Q: The target is a mono/diheme cytochrome c family protein from Flavobacteriaceae: MRLYLIVLLIIEYFSFSQNPYSTRDSKNYLSAERTITDTTLTKSIKRGAIIYADFCVQCHMENGDGVRNTYPPLAKADFLLTNKQESIRAIKYGIKGKITVNGGIYNSTMPPLGLYDDEVADVMNYISNSWGNTSKLVTEKDVQLINN

The starting antibody Fv is: VH: EVQLQQSGPELVQPGASVKISCKTSGYTFNPLNMHWVKQSHGKSLEWIGGIFAAIDRISYKQSFKDKATLTVDKSSSTAYMELNSLTSEDSAVYYCATRRYDYWGQGTLVTVSA VL: DILLTQSPAILSVSPGERVSFSCRASQSVDEFLHWFQQRINGSPRLLIEYADELVSGIPSRFSGSGSGTDFTLTINSVESEDIADYYCQQRTSLPSTFGSGTKLEIK

A: All structures and binding effects here are computed predictions, not laboratory measurements.

Q: Numbering each chain sequentially, do heavy-chain F to D at position 29 and R to Y at position 57 strengthen binding?

A: No, predicted binding weakens. Position 57 trades its salt bridge and hydrogen bond with target D54 for packing on target P20. Position 29, formerly against target P112 and G114, only grazes G114.

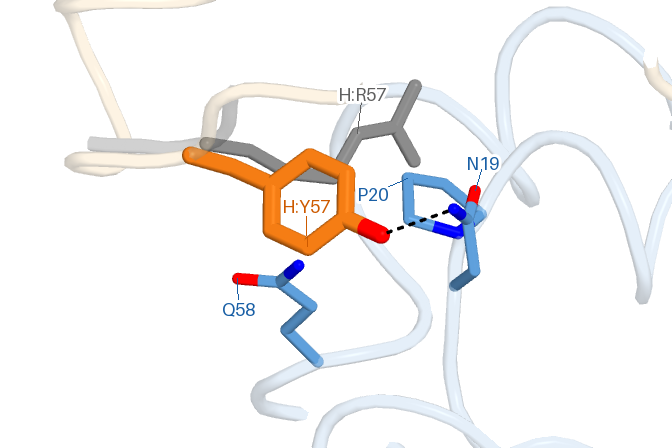
Heavy-chain R to Y at position 57 near target P20 and Q58, old binder overlaid on the new pose: old side chain gray, new orange, target blue. The close-ups each come from a single predicted structure, whose polar contacts are dashed; the text follows the consensus of the predictions, so the two can differ.

Q: What do heavy-chain R to L at position 57 and light-chain Y to E at position 50 do?

A: They weaken predicted binding. Leucine cannot form arginine's bonds to target D54. Light-chain E50 gains a salt bridge to target R47, but light-chain E53 loses its own.

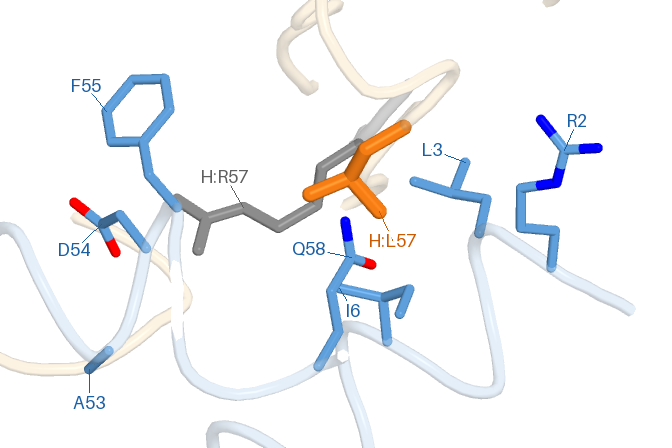
Heavy-chain R to L at position 57, with target A53 and D54.

Q: With heavy-chain I to L at position 55 and light-chain S to K at position 93, is binding tighter than the parent's?

A: No, it is predicted to be similar. Leucine also rests against target F55, and position 93 makes no lasting contact either way.

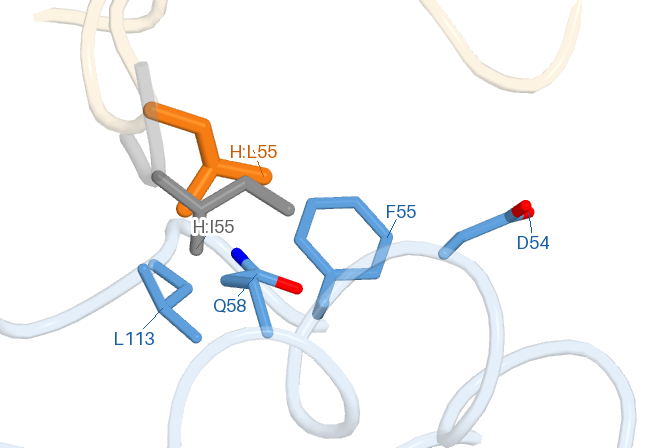
Heavy-chain I to L at position 55, with target F55.

Q: Do heavy-chain F to Y at position 52, light-chain D to N at position 30 and light-chain T to I at position 92 make a better binder?

A: Yes, by prediction, and this candidate becomes the parent. Heavy-chain Y52 gains packing against target D54 and F55, a plausible contributor. Light-chain I92 only brushes the target, and position 30 remains unengaged.

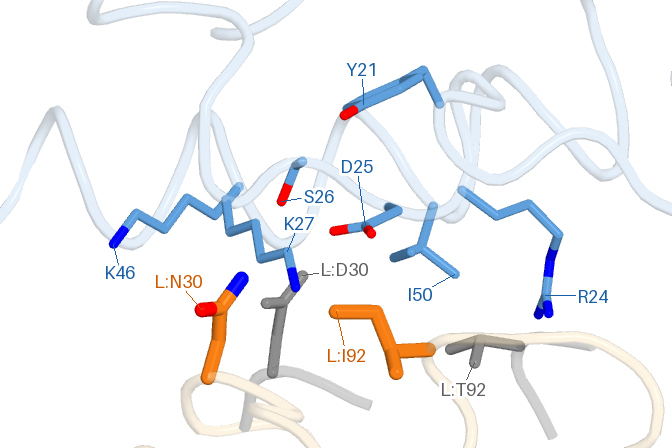
Light-chain T to I at position 92 and D to N at position 30, with target R24, D25 and I50.

Q: Heavy-chain Y to H at position 52 with light-chain I to D at position 92: gain, loss, or wash?

A: A predicted loss. Histidine keeps tyrosine's partners, while aspartate drops faint contacts with target R24 and D25. These small differences don't clearly explain it.

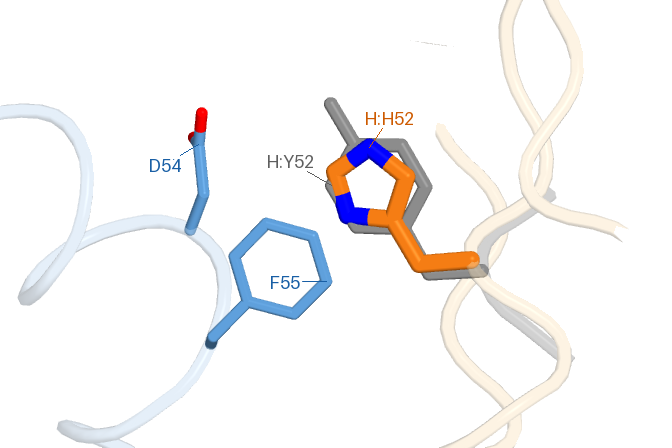
Heavy-chain Y to H at position 52, with target D54 and F55.

Q: What happens with heavy-chain I to M at position 55 and light-chain F to W at position 32?

A: Predicted binding falls sharply. Methionine retains isoleucine's contacts, but position 32 leaves target R47, and heavy-chain N33 loses its hydrogen bond to target L113's backbone. Tryptophan's bulk may be what moves the pose.

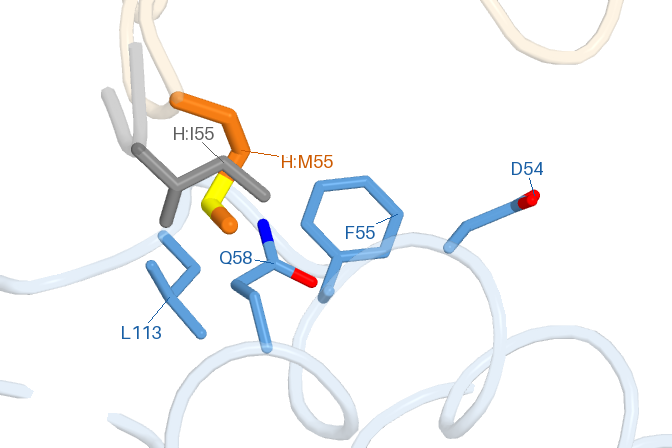
Heavy-chain I to M at position 55, with target F55 and Q58.

Q: Do heavy-chain R to E at position 100, heavy-chain D to Y at position 102 and light-chain S to W at position 28 strengthen binding?

A: No, modelled binding is far weaker. Position 100 loses salt bridges to target D118 and E119 and puts a presumably repulsive negative charge beside E119. Position 102 loses its hydrogen bond to target Y116. Tryptophan's new packing on target D25 doesn't compensate.

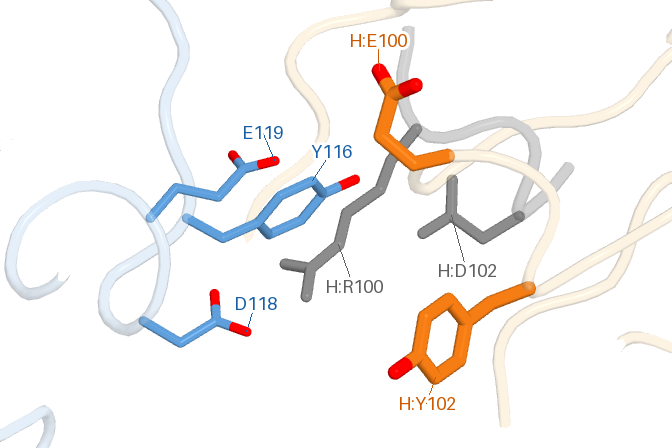
Heavy-chain R to E at position 100 and D to Y at position 102, with target Y116, D118 and E119.

Q: What do heavy-chain P to L at position 31 and R to S at position 99 do?

A: They weaken computed binding. Position 31 still meets target G114, so the likelier cause is serine giving up arginine's packing on target F55 and salt bridge to E119.

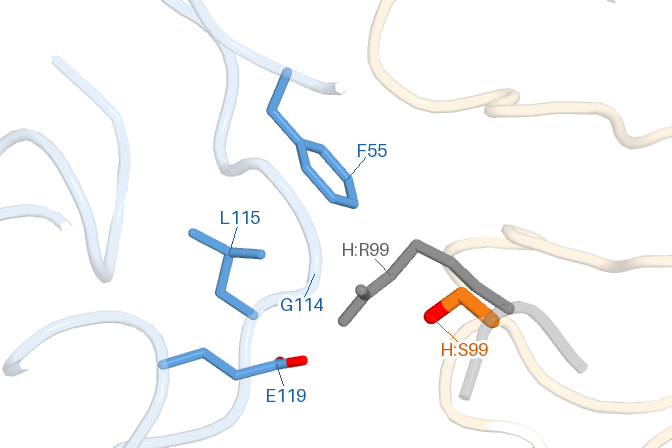
Heavy-chain R to S at position 99, with target F55 and E119.

Q: Is binding tighter with light-chain R to L at position 91, S to I at position 93 and L to R at position 94?

A: No, it is expected to stay level. Position 91 bonds to target R24 through its backbone, which leucine preserves, while position 93 loses only a faint touch. Light-chain R94 pairs with target D54, perhaps offset by repulsion from target R24.

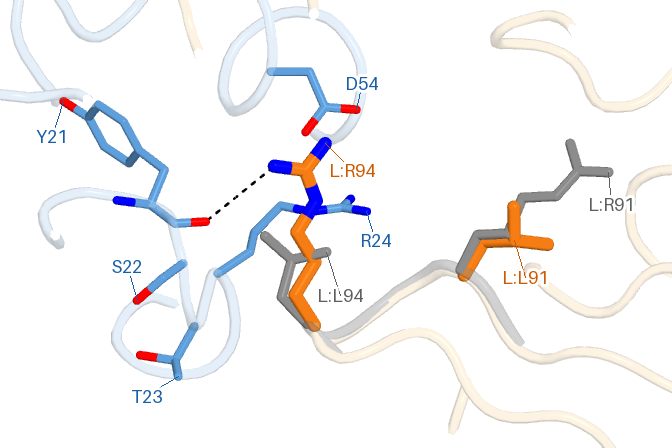
Light-chain L to R at position 94 and R to L at position 91 near target R24 and D54, old binder overlaid on the new pose.

Q: Do light-chain N to E at position 30, Y to V at position 50 and I to V at position 92 make a better binder?

A: No, a poorer one is predicted. Position 50 no longer lies against target R47, possibly because valine is too short. The other two positions only skim the target.

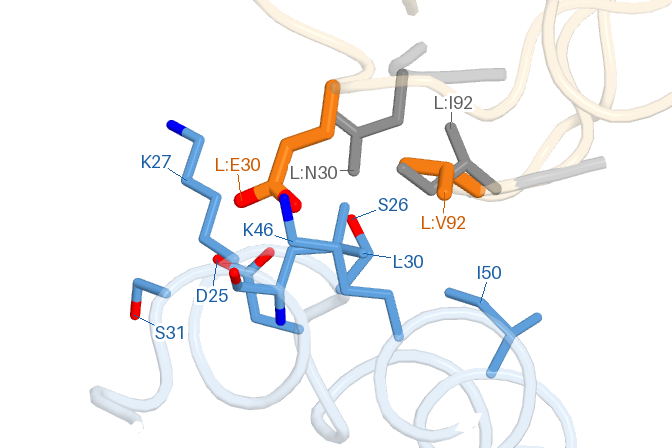
Light-chain I to V at position 92 and N to E at position 30, with target K46 and I50.

Q: Light-chain N to D at position 30 with L to Y at position 94: gain, loss, or wash?

A: A predicted gain, making this the parent. The pose adjusts, and light-chain E31 recovers a salt bridge to target K46. Tyrosine only grazes target D54 and aspartate has no stable contact, so the cause is unclear.

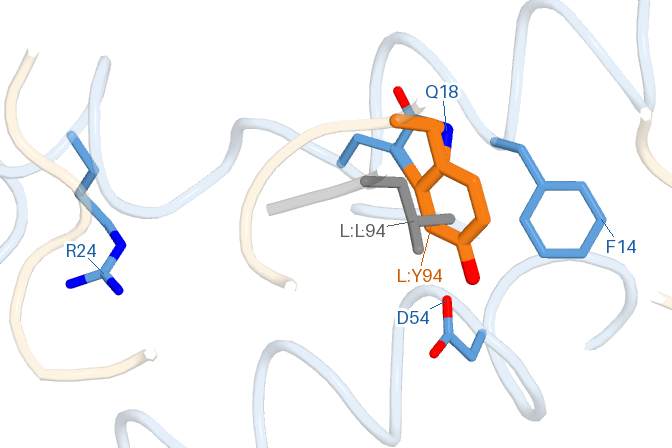
Light-chain L to Y at position 94, with target R24 and D54.

Q: What happens with heavy-chain D to E at position 102 and Y to F at position 103?

A: Predicted binding stays put. Glutamate preserves the hydrogen bond to target Y116 and adds packing, while either ring at position 103 merely brushes that residue.

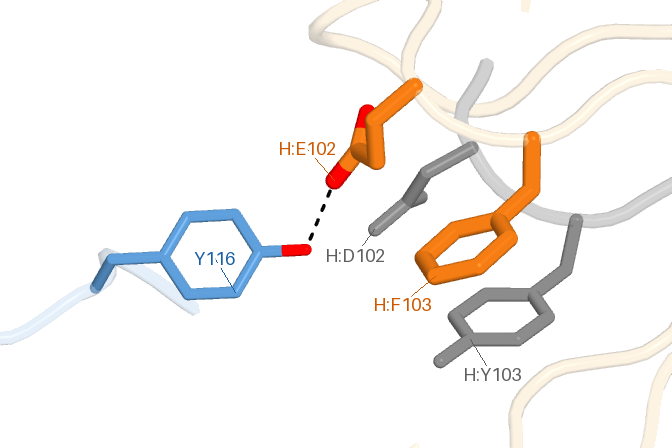
Heavy-chain D to E at position 102 and Y to F at position 103, with target Y116.

Q: Do heavy-chain A to G at position 54 and light-chain S to L at position 96 strengthen binding?

A: Yes, modelled binding strengthens, and both carry forward. Position 54 gives up packing on target L113, while heavy-chain P31 gains target P112 and L113; removing a methyl group may let the loops settle differently. Leucine, lightly touching target R24, could also contribute.

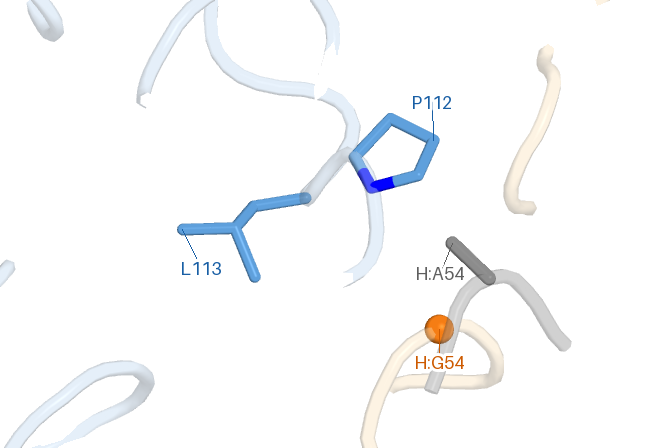
Heavy-chain A to G at position 54, with target P112 and L113.

Q: What do heavy-chain R to N at position 57, light-chain D to M at position 30 and light-chain Y to L at position 50 do?

A: They weaken predicted binding. The shorter asparagine bonds to target Q58 instead of the backbone of target A53 and D54. Methionine loses faint contacts, while leucine keeps the packing on target R47.

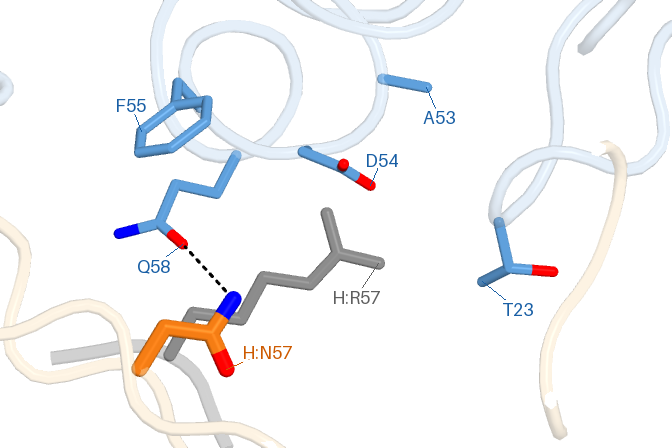
Heavy-chain R to N at position 57, with target A53, D54 and Q58.

Q: Is binding tighter with heavy-chain Y to R at position 52 and light-chain Y to L at position 94?

A: No, it is predicted to be looser. In this parent, light-chain Y94 lies against target Y21 and R24 and hydrogen-bonds to target D54. Leucine loses all that, apparently outweighing arginine's new salt bridge to D54.

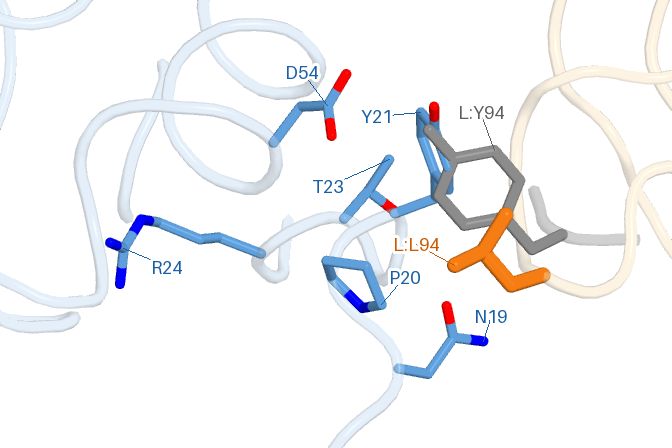
Light-chain Y to L at position 94, with target Y21, R24 and D54.

Q: Do heavy-chain F to H at position 29 and light-chain Y to R at position 94 make a better binder?

A: No, candidate and parent are predicted to be on par. Arginine's salt bridge to target D54 and histidine's packing on target Y116 may make up for tyrosine's lost contacts.

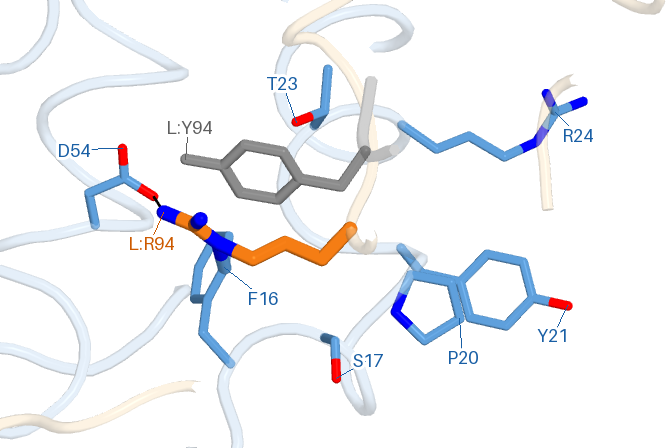
Light-chain Y to R at position 94, with target Y21, R24 and D54.

Q: Light-chain F to Y at position 32 with L to F at position 96: gain, loss, or wash?

A: A predicted wash. Position 32 gains a hydrogen bond to target K46's backbone but leaves target R47, perhaps an even trade. Position 96 loses only a slight touch on target R24.

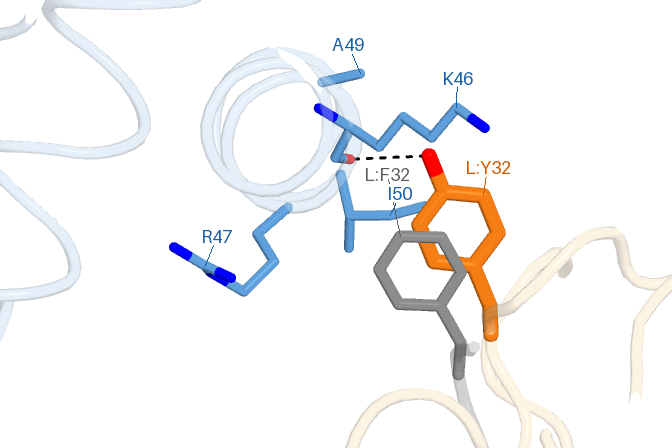
Light-chain F to Y at position 32, with target K46, R47 and I50.

Q: Which design is best overall?

A: The one carrying heavy-chain Y52 and G54 with light-chain I92, Y94 and L96, predicted to bind far better than the start: VH: EVQLQQSGPELVQPGASVKISCKTSGYTFNPLNMHWVKQSHGKSLEWIGGIYAGIDRISYKQSFKDKATLTVDKSSSTAYMELNSLTSEDSAVYYCATRRYDYWGQGTLVTVSA VL: DILLTQSPAILSVSPGERVSFSCRASQSVDEFLHWFQQRINGSPRLLIEYADELVSGIPSRFSGSGSGTDFTLTINSVESEDIADYYCQQRISYPLTFGSGTKLEIK

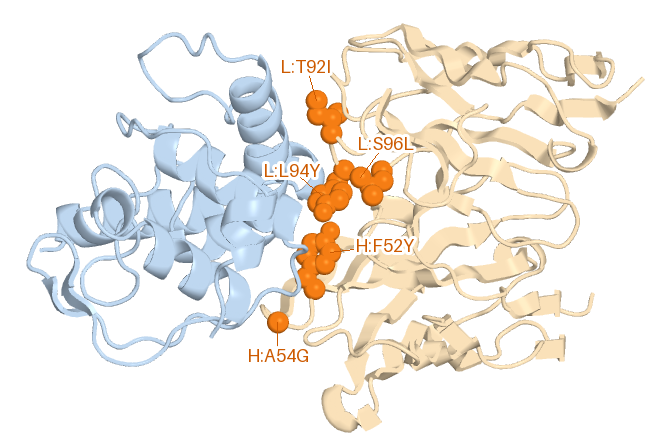
The final complex, target pale blue and binder pale orange, with side chains that differ from the start as orange spheres.

Q: What does this target want from a binder?

A: Changes come in groups, so individual roles are inferred. The predictions favor heavy-chain arginines facing acidic patches: R99 and R100 around target D118 and E119, and R57 at target D54. Heavy-chain Y52 and an aliphatic residue at 55 cover target F55, heavy-chain P31 and N33 hold the target's L113 loop, and an acid at heavy-chain 102 bonds to target Y116.

On the light chain, they favor acidic E31 and E53 with aromatic F32 and Y50 around target K46, R47 and I50, plus tyrosine, or possibly arginine, at 94 to reach target D54. They disfavor replacing those heavy-chain arginines, especially with an acid at 100, and suggest avoiding tryptophan at light-chain 32 and valine at light-chain 50.